A glutamate stands out on the surface of this target, a DUF86 domain-containing protein from Kosmotogaceae. Its negative charge lies between a loop flanked by prolines and a largely hydrophobic patch formed by helices, and the starting nanobody reaches across all three. The structures here are computed, and every statement about binding is a prediction from those models, not a measurement.

The target sequence: MRPDNAEKHIEEILRLIGEIEGFLQGVSFDEFEHKRSINYSVLYALLLIGETVKKIPLSFRAMHPNIPWKEIAGMRDVLIHDYLETDLEIVWKTVQKSLPELKNELSKILNE

The starting nanobody, numbered sequentially along the chain: QVQLVETGGGLVQAGGSLRLSCAASGNIGSISAMGWYRQAPGKQRELVAAILSDGETGYADSVQGRFTISRDNAKNAVYLQMNSLTPEDTAVYFCNARISGPGGLFGYALYWGQGTQVTVSS

Modelled complex:
Amino acid sequence: MRPDNAEKHIEEILRLIGEIEGFLQGVSFDEFEHKRSINYSVLYALLLIGETVKKIPLSFRAMHPNIPWKEIAGMRDVLIHDYLETDLEIVWKTVQKSLPELKNELSKILNE
Amino acid sequence: QVQLVETGGGLVQAGGSLRLSCAASGNIGSISAMGWYRQAPGKQRELVAAILSDGETGYADSVQGRFTISRDNAKNAVYLQMNSLTPEDTAVYFCNARISGPGGLFGYALYWGQGTQVTVSS
């Protein structure tokens, strides 16, 4: 196992979370829903987060079971296949509720 | 509300074995992961073993080959078989569960048990 490779991917995920936070600074759900420049940017960043999770070794992921790795990785496939049918309310819930929890858990890993 | 109840802790001589059990009860959804953590006095809580919804397991290096985690999905229960115990395994052992929720694309909730004491005498 190469711990520095897993940490590199975790740092990339945290960077992408930071970009989403920047895209949504001062943005209401109504603005998010109706402004393609914002919701496409968030969707693309979420896609990249899912892709980056797939690069983290399975053995590493199994040591952090509080993180829903499989569900996050599956997010990429959902967003690619269903982007025209993507429910922006579900995306909004993800970035408002689940993403802050993921940020917290990943930050703990880097500070160990 | 979900409750996790650990059983099976106790006092055992070095080299001995214990089996911990943890059952989830209450208004539960679909459990997607369960695991065991432990906390010795003056130390941070650490992962011991986990089992994911797809059956993938993870073990701390200090217990690999000695401990085995298993799960009964029908009972929403997880078990930890602990063999070849040493005094360094002495700790409070906590069960936890991750339950999938409707909070977006990867929404979830975490639940923790109250803990069960394991003491290994030399």

The glutamate is Glu71, and it forms a salt bridge with the binder's Arg98. Further along CDR3, Leu105 and Phe106 rest on the target's helices. The target's loop, Pro65 to Pro68, meets side chains from the framework, CDR2 and CDR3.

The first mutant, Asn96Ser/Gly104Gln, leaves predicted binding about unchanged. In CDR3, the shorter serine gives up a hydrogen bond to the target's Asn66. The glutamine lies against the target's Lys93 and Thr94 and hydrogen-bonds to Ser98, which loses its bond to the binder's Gly103 backbone. Gains and losses may cancel, and the starting design stays.

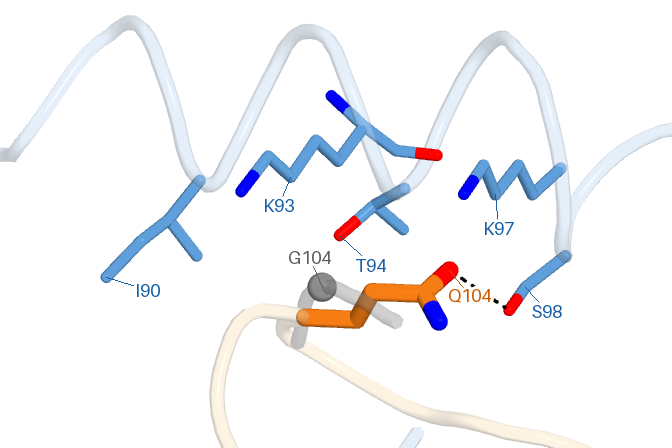
Gly104Gln near the target's Lys93, Thr94 and Ser98, with the old residue in gray, the new one in orange and target residues in blue. Dashes in these pictures mark polar contacts in a single prediction; the text goes by what most predictions agree on, which may be fewer bonds.

Ile28Val/Gly107Ala is predicted to improve binding and becomes the best design so far. Position 28, in CDR1, has no lasting contact with either side chain, and position 107, in CDR3, only grazes the target's Ser98. Elsewhere, the binder's Ser32 gains a hydrogen bond to Glu71 and its Leu52 meets the target's Arg61 and Ala62, while the Gly103 backbone bond disappears. The benefit may be indirect, and neither change can be credited alone.

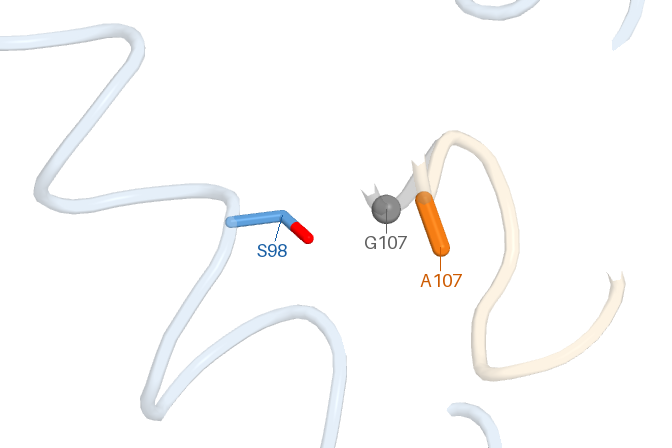
Gly107Ala beside the target's Ser98.

With Ser32Tyr, computed binding drops sharply. The small CDR1 serine donated a hydrogen bond to the target's Glu71, whereas the mutant has no reliably modelled position on the target. Tyrosine also has a hydroxyl, but carries it beyond a large ring that probably does not fit here. Ser32 stays.

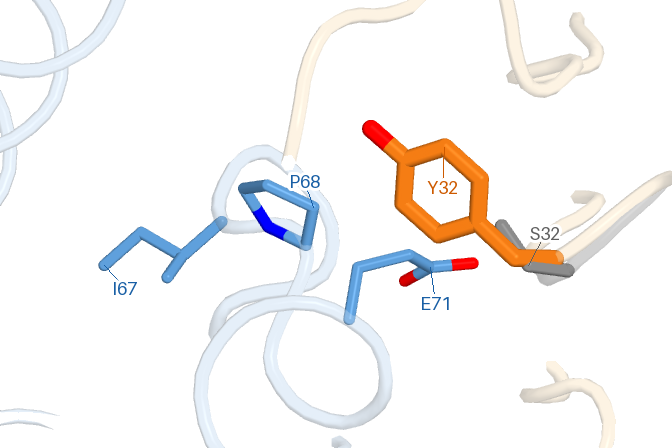
Ser32Tyr with the target's Ile67, Pro68 and Glu71.

Ser53Tyr/Ser100His is predicted to impair binding and is set aside. The CDR2 tyrosine leans on the target's Lys70, which serine hardly reached. In CDR3, histidine still touches Glu71 but lacks the hydrogen bond that Ser100 made. That loss is a possible cause, though either change could be responsible.

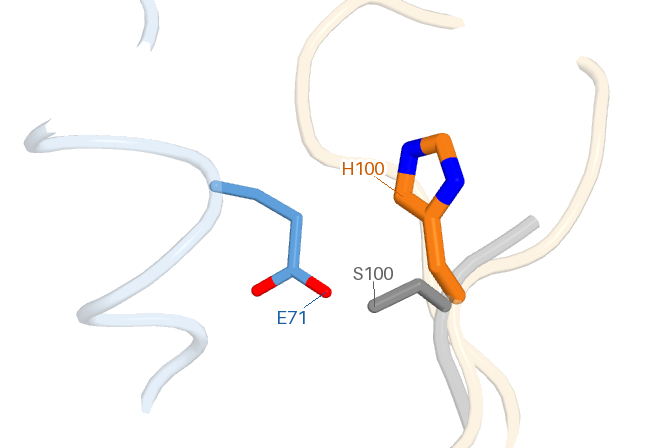
Ser100His next to the target's Glu71.

Predicted binding is also reduced by Ser32Thr/Ser100Gly, so both serines remain. Each was hydrogen-bonded to the target's Glu71. Threonine keeps a hydroxyl yet only brushes the glutamate, and glycine has no side chain to offer. Stripping both partners from one carboxylate plausibly explains the cost.

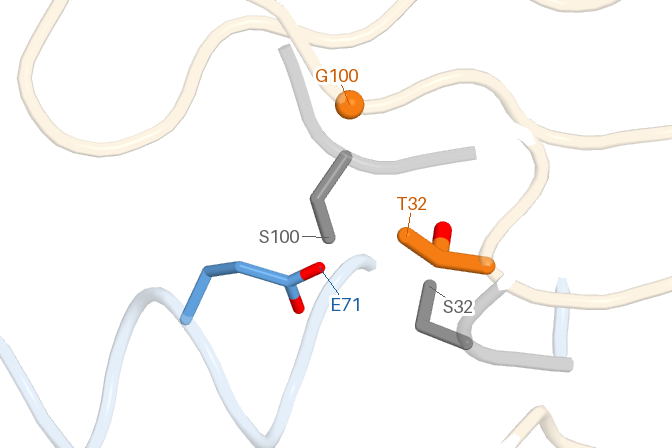
Ser32Thr and Ser100Gly around the target's Glu71.

Ser53Glu is predicted to be helpful and joins the best design so far. Where serine scarcely met the target's Lys70, the longer glutamate lies along it and forms a salt bridge. Tyrosine reached this lysine too, but glutamate brings an opposite charge, and that is the likely source of the gain.

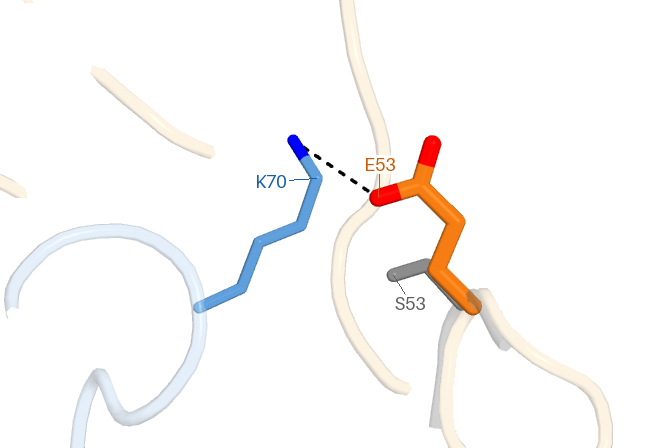
Ser53Glu beside the target's Lys70.

Computed binding goes down steeply with Ser32Met/Gly58Phe, which is dropped. Methionine cannot replace the serine's hydrogen bond to Glu71. In CDR2, the new phenylalanine presses on the target's Ala62, which glycine only skimmed, and the binder's Leu52 loses its hold on Arg61, Ala62 and Pro65. The ring may wedge CDR2 away, although the two changes were not tested separately.

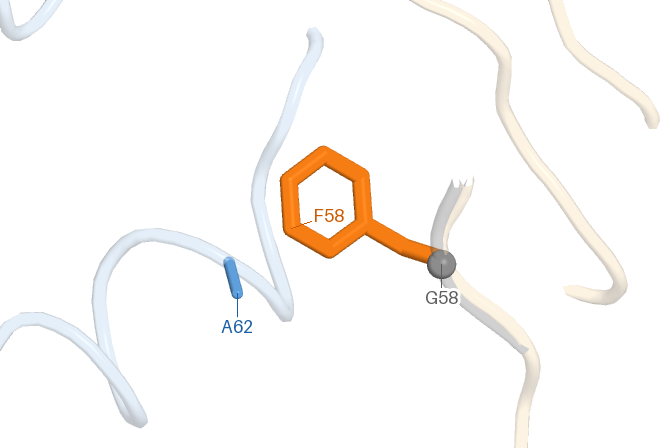
Gly58Phe near the target's Ala62, with the old binder laid onto the new pose.

Gly101Leu improves predicted binding and is carried forward. Neither residue makes a stable contact from this CDR3 position, and the binder's Asn96 even loses its hydrogen bond to Asn66. The contacts do not explain the gain, though replacing a flexible glycine might steady the loop.

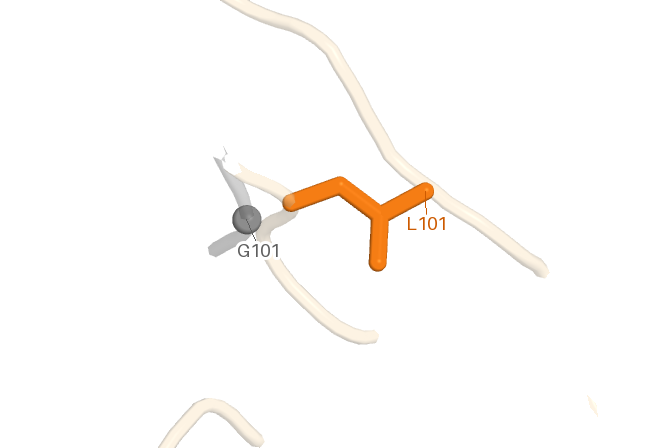
Gly101Leu, with no target residue close enough to be drawn.

Arg98Leu is predicted to be harmless, but with no clear gain it is not adopted. Arginine provided the salt bridge to the target's Glu71 and a hydrogen bond to the Pro65 backbone. Leucine loses both but still covers Asn66, Ile67 and Pro68. Meanwhile the binder's Asn96 regains its bond and Ser100 settles against Glu71, while Phe106 leaves Pro68. The arginine's charge appears dispensable when its packing is preserved.

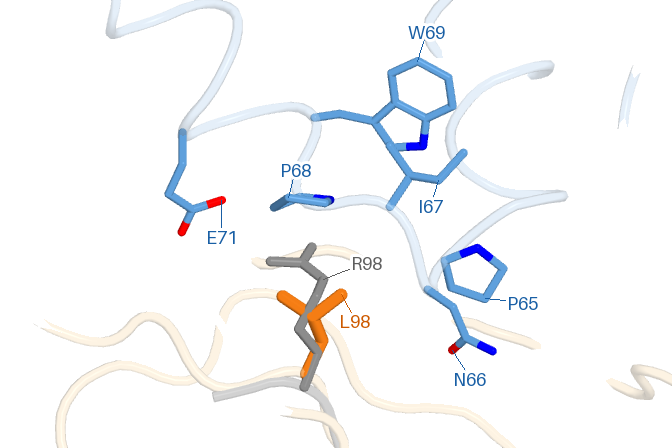
Arg98Leu against the target's loop from Pro65 to Trp69, and Glu71.

Phe106Asp is predicted to be very harmful and is discarded. The phenylalanine nestled among the target's Pro68, Glu71, Ile72, Met75, Thr94, Ser98, Leu99 and Leu102. With aspartate, no dependable bound arrangement emerges. A short, charged side chain would leave this mostly nonpolar pocket unfilled and bring a like charge near Glu71.

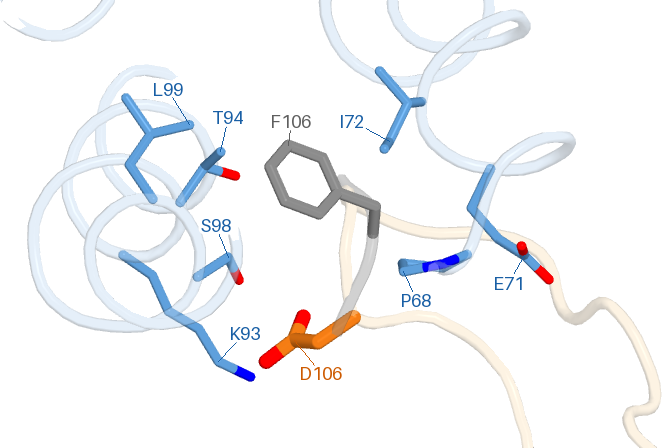
Phe106Asp among target residues including Pro68, Glu71, Ile72 and Leu99.

For Leu110Thr, predicted binding is reduced, and the leucine is retained. It rested on the target's Asn66, a contact the shorter threonine does not maintain. Hydrogen bonds from the binder's framework Tyr37 to Asn66 and from Ser32 to Glu71 vanish too, suggesting that this CDR3 residue helps seat the wider interface.

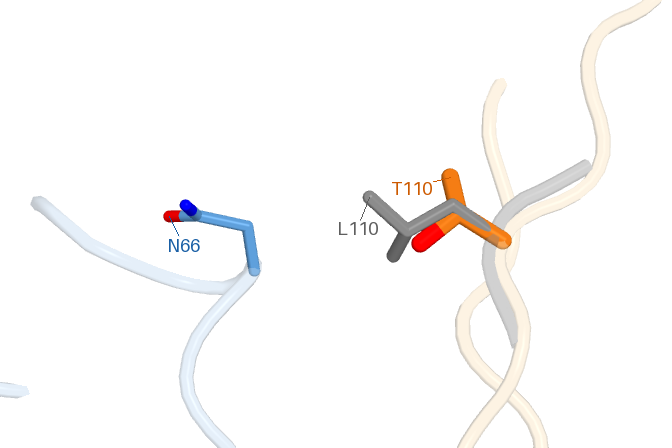
Leu110Thr beside the target's Asn66.

Ser100Gln/Gly103Ser makes little difference to computed binding, so the best design so far stands. Glutamine touches the target's Glu71 without the serine's hydrogen bond, while the binder's Asn96 recovers its bond to Asn66. Ser103, like glycine, stays at the fringe of the target's Ile90 and Lys93. Losing the Ser100 bond is apparently tolerable in this setting.

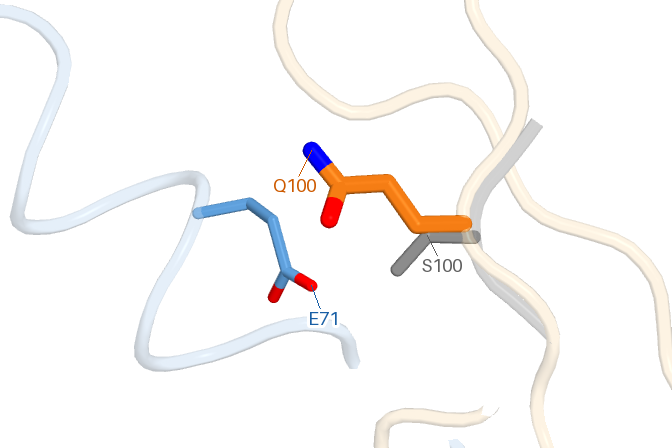
Ser100Gln next to the target's Glu71.

Arg98Tyr is predicted to impair binding severely and is not kept. Tyrosine touches the target's Pro65 and Asn66 but gives up Ile67, Pro68 and both of the arginine's polar links. The binder's Tyr37 and Leu110 also lose Asn66, although Tyr108 gains a bond to its backbone. Since leucine did without the salt bridge, the likelier problem is a rigid ring that fits the loop poorly.

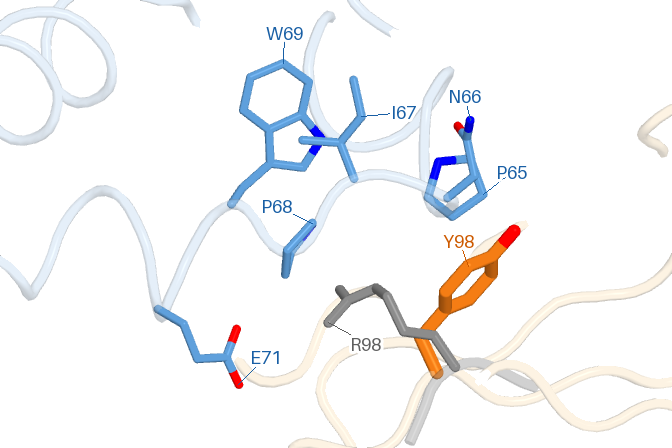
Arg98Tyr with the target's Pro65 to Trp69 and Glu71.

Computed binding goes up with Leu52Ile/Arg98Leu, which becomes the best design so far. In CDR2, isoleucine touches the same target residues as leucine did: Arg61, Ala62 and Pro65. Leu98 behaves as before, with the same shifts around it, and the binder's Leu105 now also reaches Val91. Arg98Leu alone was neutral, so Ile52 seems to make the difference, perhaps through a snugger fit and possibly only alongside Leu98.

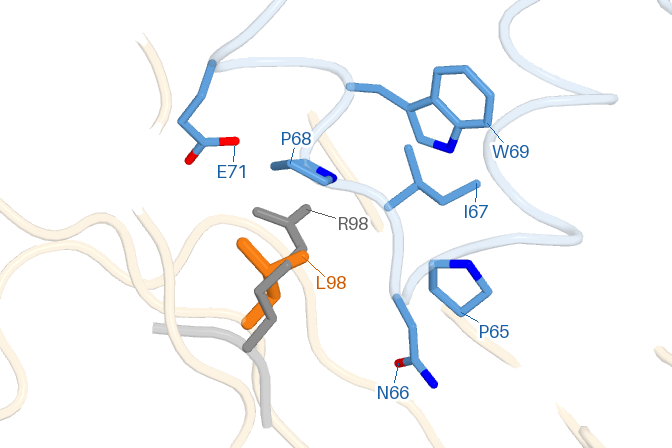
Arg98Leu alongside the target's Pro65 to Trp69 and Glu71.

Leu105Ile is predicted to be harmful, and leucine stays. Isoleucine keeps the target's Met75, Val91 and Thr94 and adds Leu79, but loses Ile90 and the backbone hydrogen bond to Thr94. The binder's Phe106 also slips off Leu102 and Leu98 off Ile67, though Ile52 picks up Leu58. Branching next to the backbone may shift this stretch of CDR3.

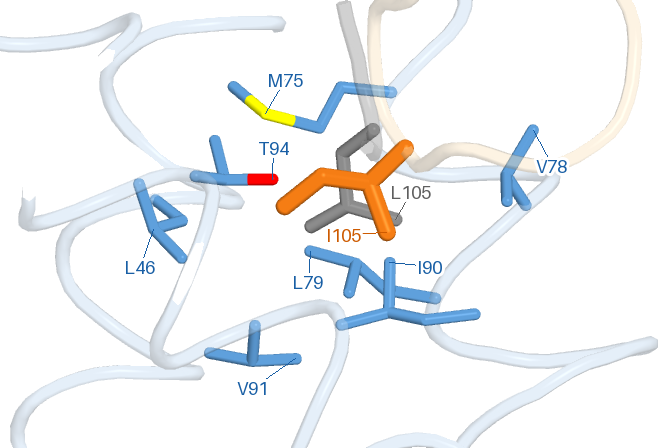
Leu105Ile among target residues including Met75, Leu79, Ile90, Val91 and Thr94.

Gly103Pro lowers predicted binding and is left out. Proline makes firmer contact with the target's Ile90 than glycine did, but the binder's Leu98 loses Ile67. Serine was tolerated here in a double mutant, so proline's constraint on the CDR3 backbone is a plausible cause.

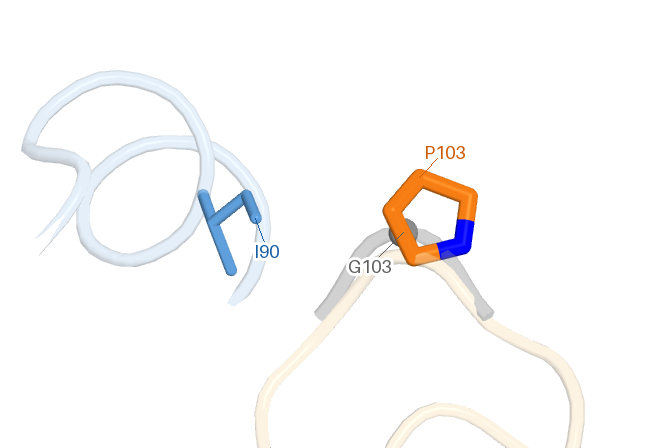
Gly103Pro beside the target's Ile90.

The best design overall carries Ile28Val/Leu52Ile/Ser53Glu/Arg98Leu/Gly101Leu/Gly107Ala. Its predicted binding is much improved over the start, and its interface is modelled with confidence. In this model, the binder's Glu53 still touches the target's Lys70 but makes its salt bridge with Arg61.

Its sequence: QVQLVETGGGLVQAGGSLRLSCAASGNVGSISAMGWYRQAPGKQRELVAAIIEDGETGYADSVQGRFTISRDNAKNAVYLQMNSLTPEDTAVYFCNALISLPGGLFAYALYWGQGTQVTVSS

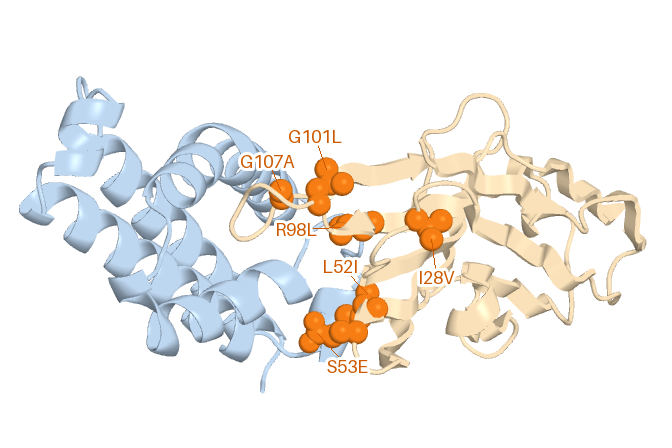
The final complex, with the target in pale blue, the binder in pale orange and side chains that differ from the start as orange spheres.

For this target, the predictions favor a hydrophobic anchor in CDR3: phenylalanine at binder position 106 for the pocket around Ile72, Met75 and Leu99, and leucine at 105 against Ile90 and Val91. The target's Pro65 to Pro68 loop suits aliphatic cover from the binder's Ile52, Leu98 and Leu110, with Tyr37 and Asn96 hydrogen-bonding to Asn66. Glu71 is well served by small hydroxyl side chains, at binder position 32 and less strictly at 100, and does not appear to need a salt bridge. An acid at position 53 complements the target's Lys70 and Arg61. Away from direct contact, the models favor keeping the binder's Leu101 and the Val28/Ala107 pair.

The predictions argue against aspartate at binder position 106, aromatic rings at 32 or 98, isoleucine at 105, proline at 103 and a shorter polar residue at 110. Bulk at 58 is also suspect, though it was only tried alongside another change.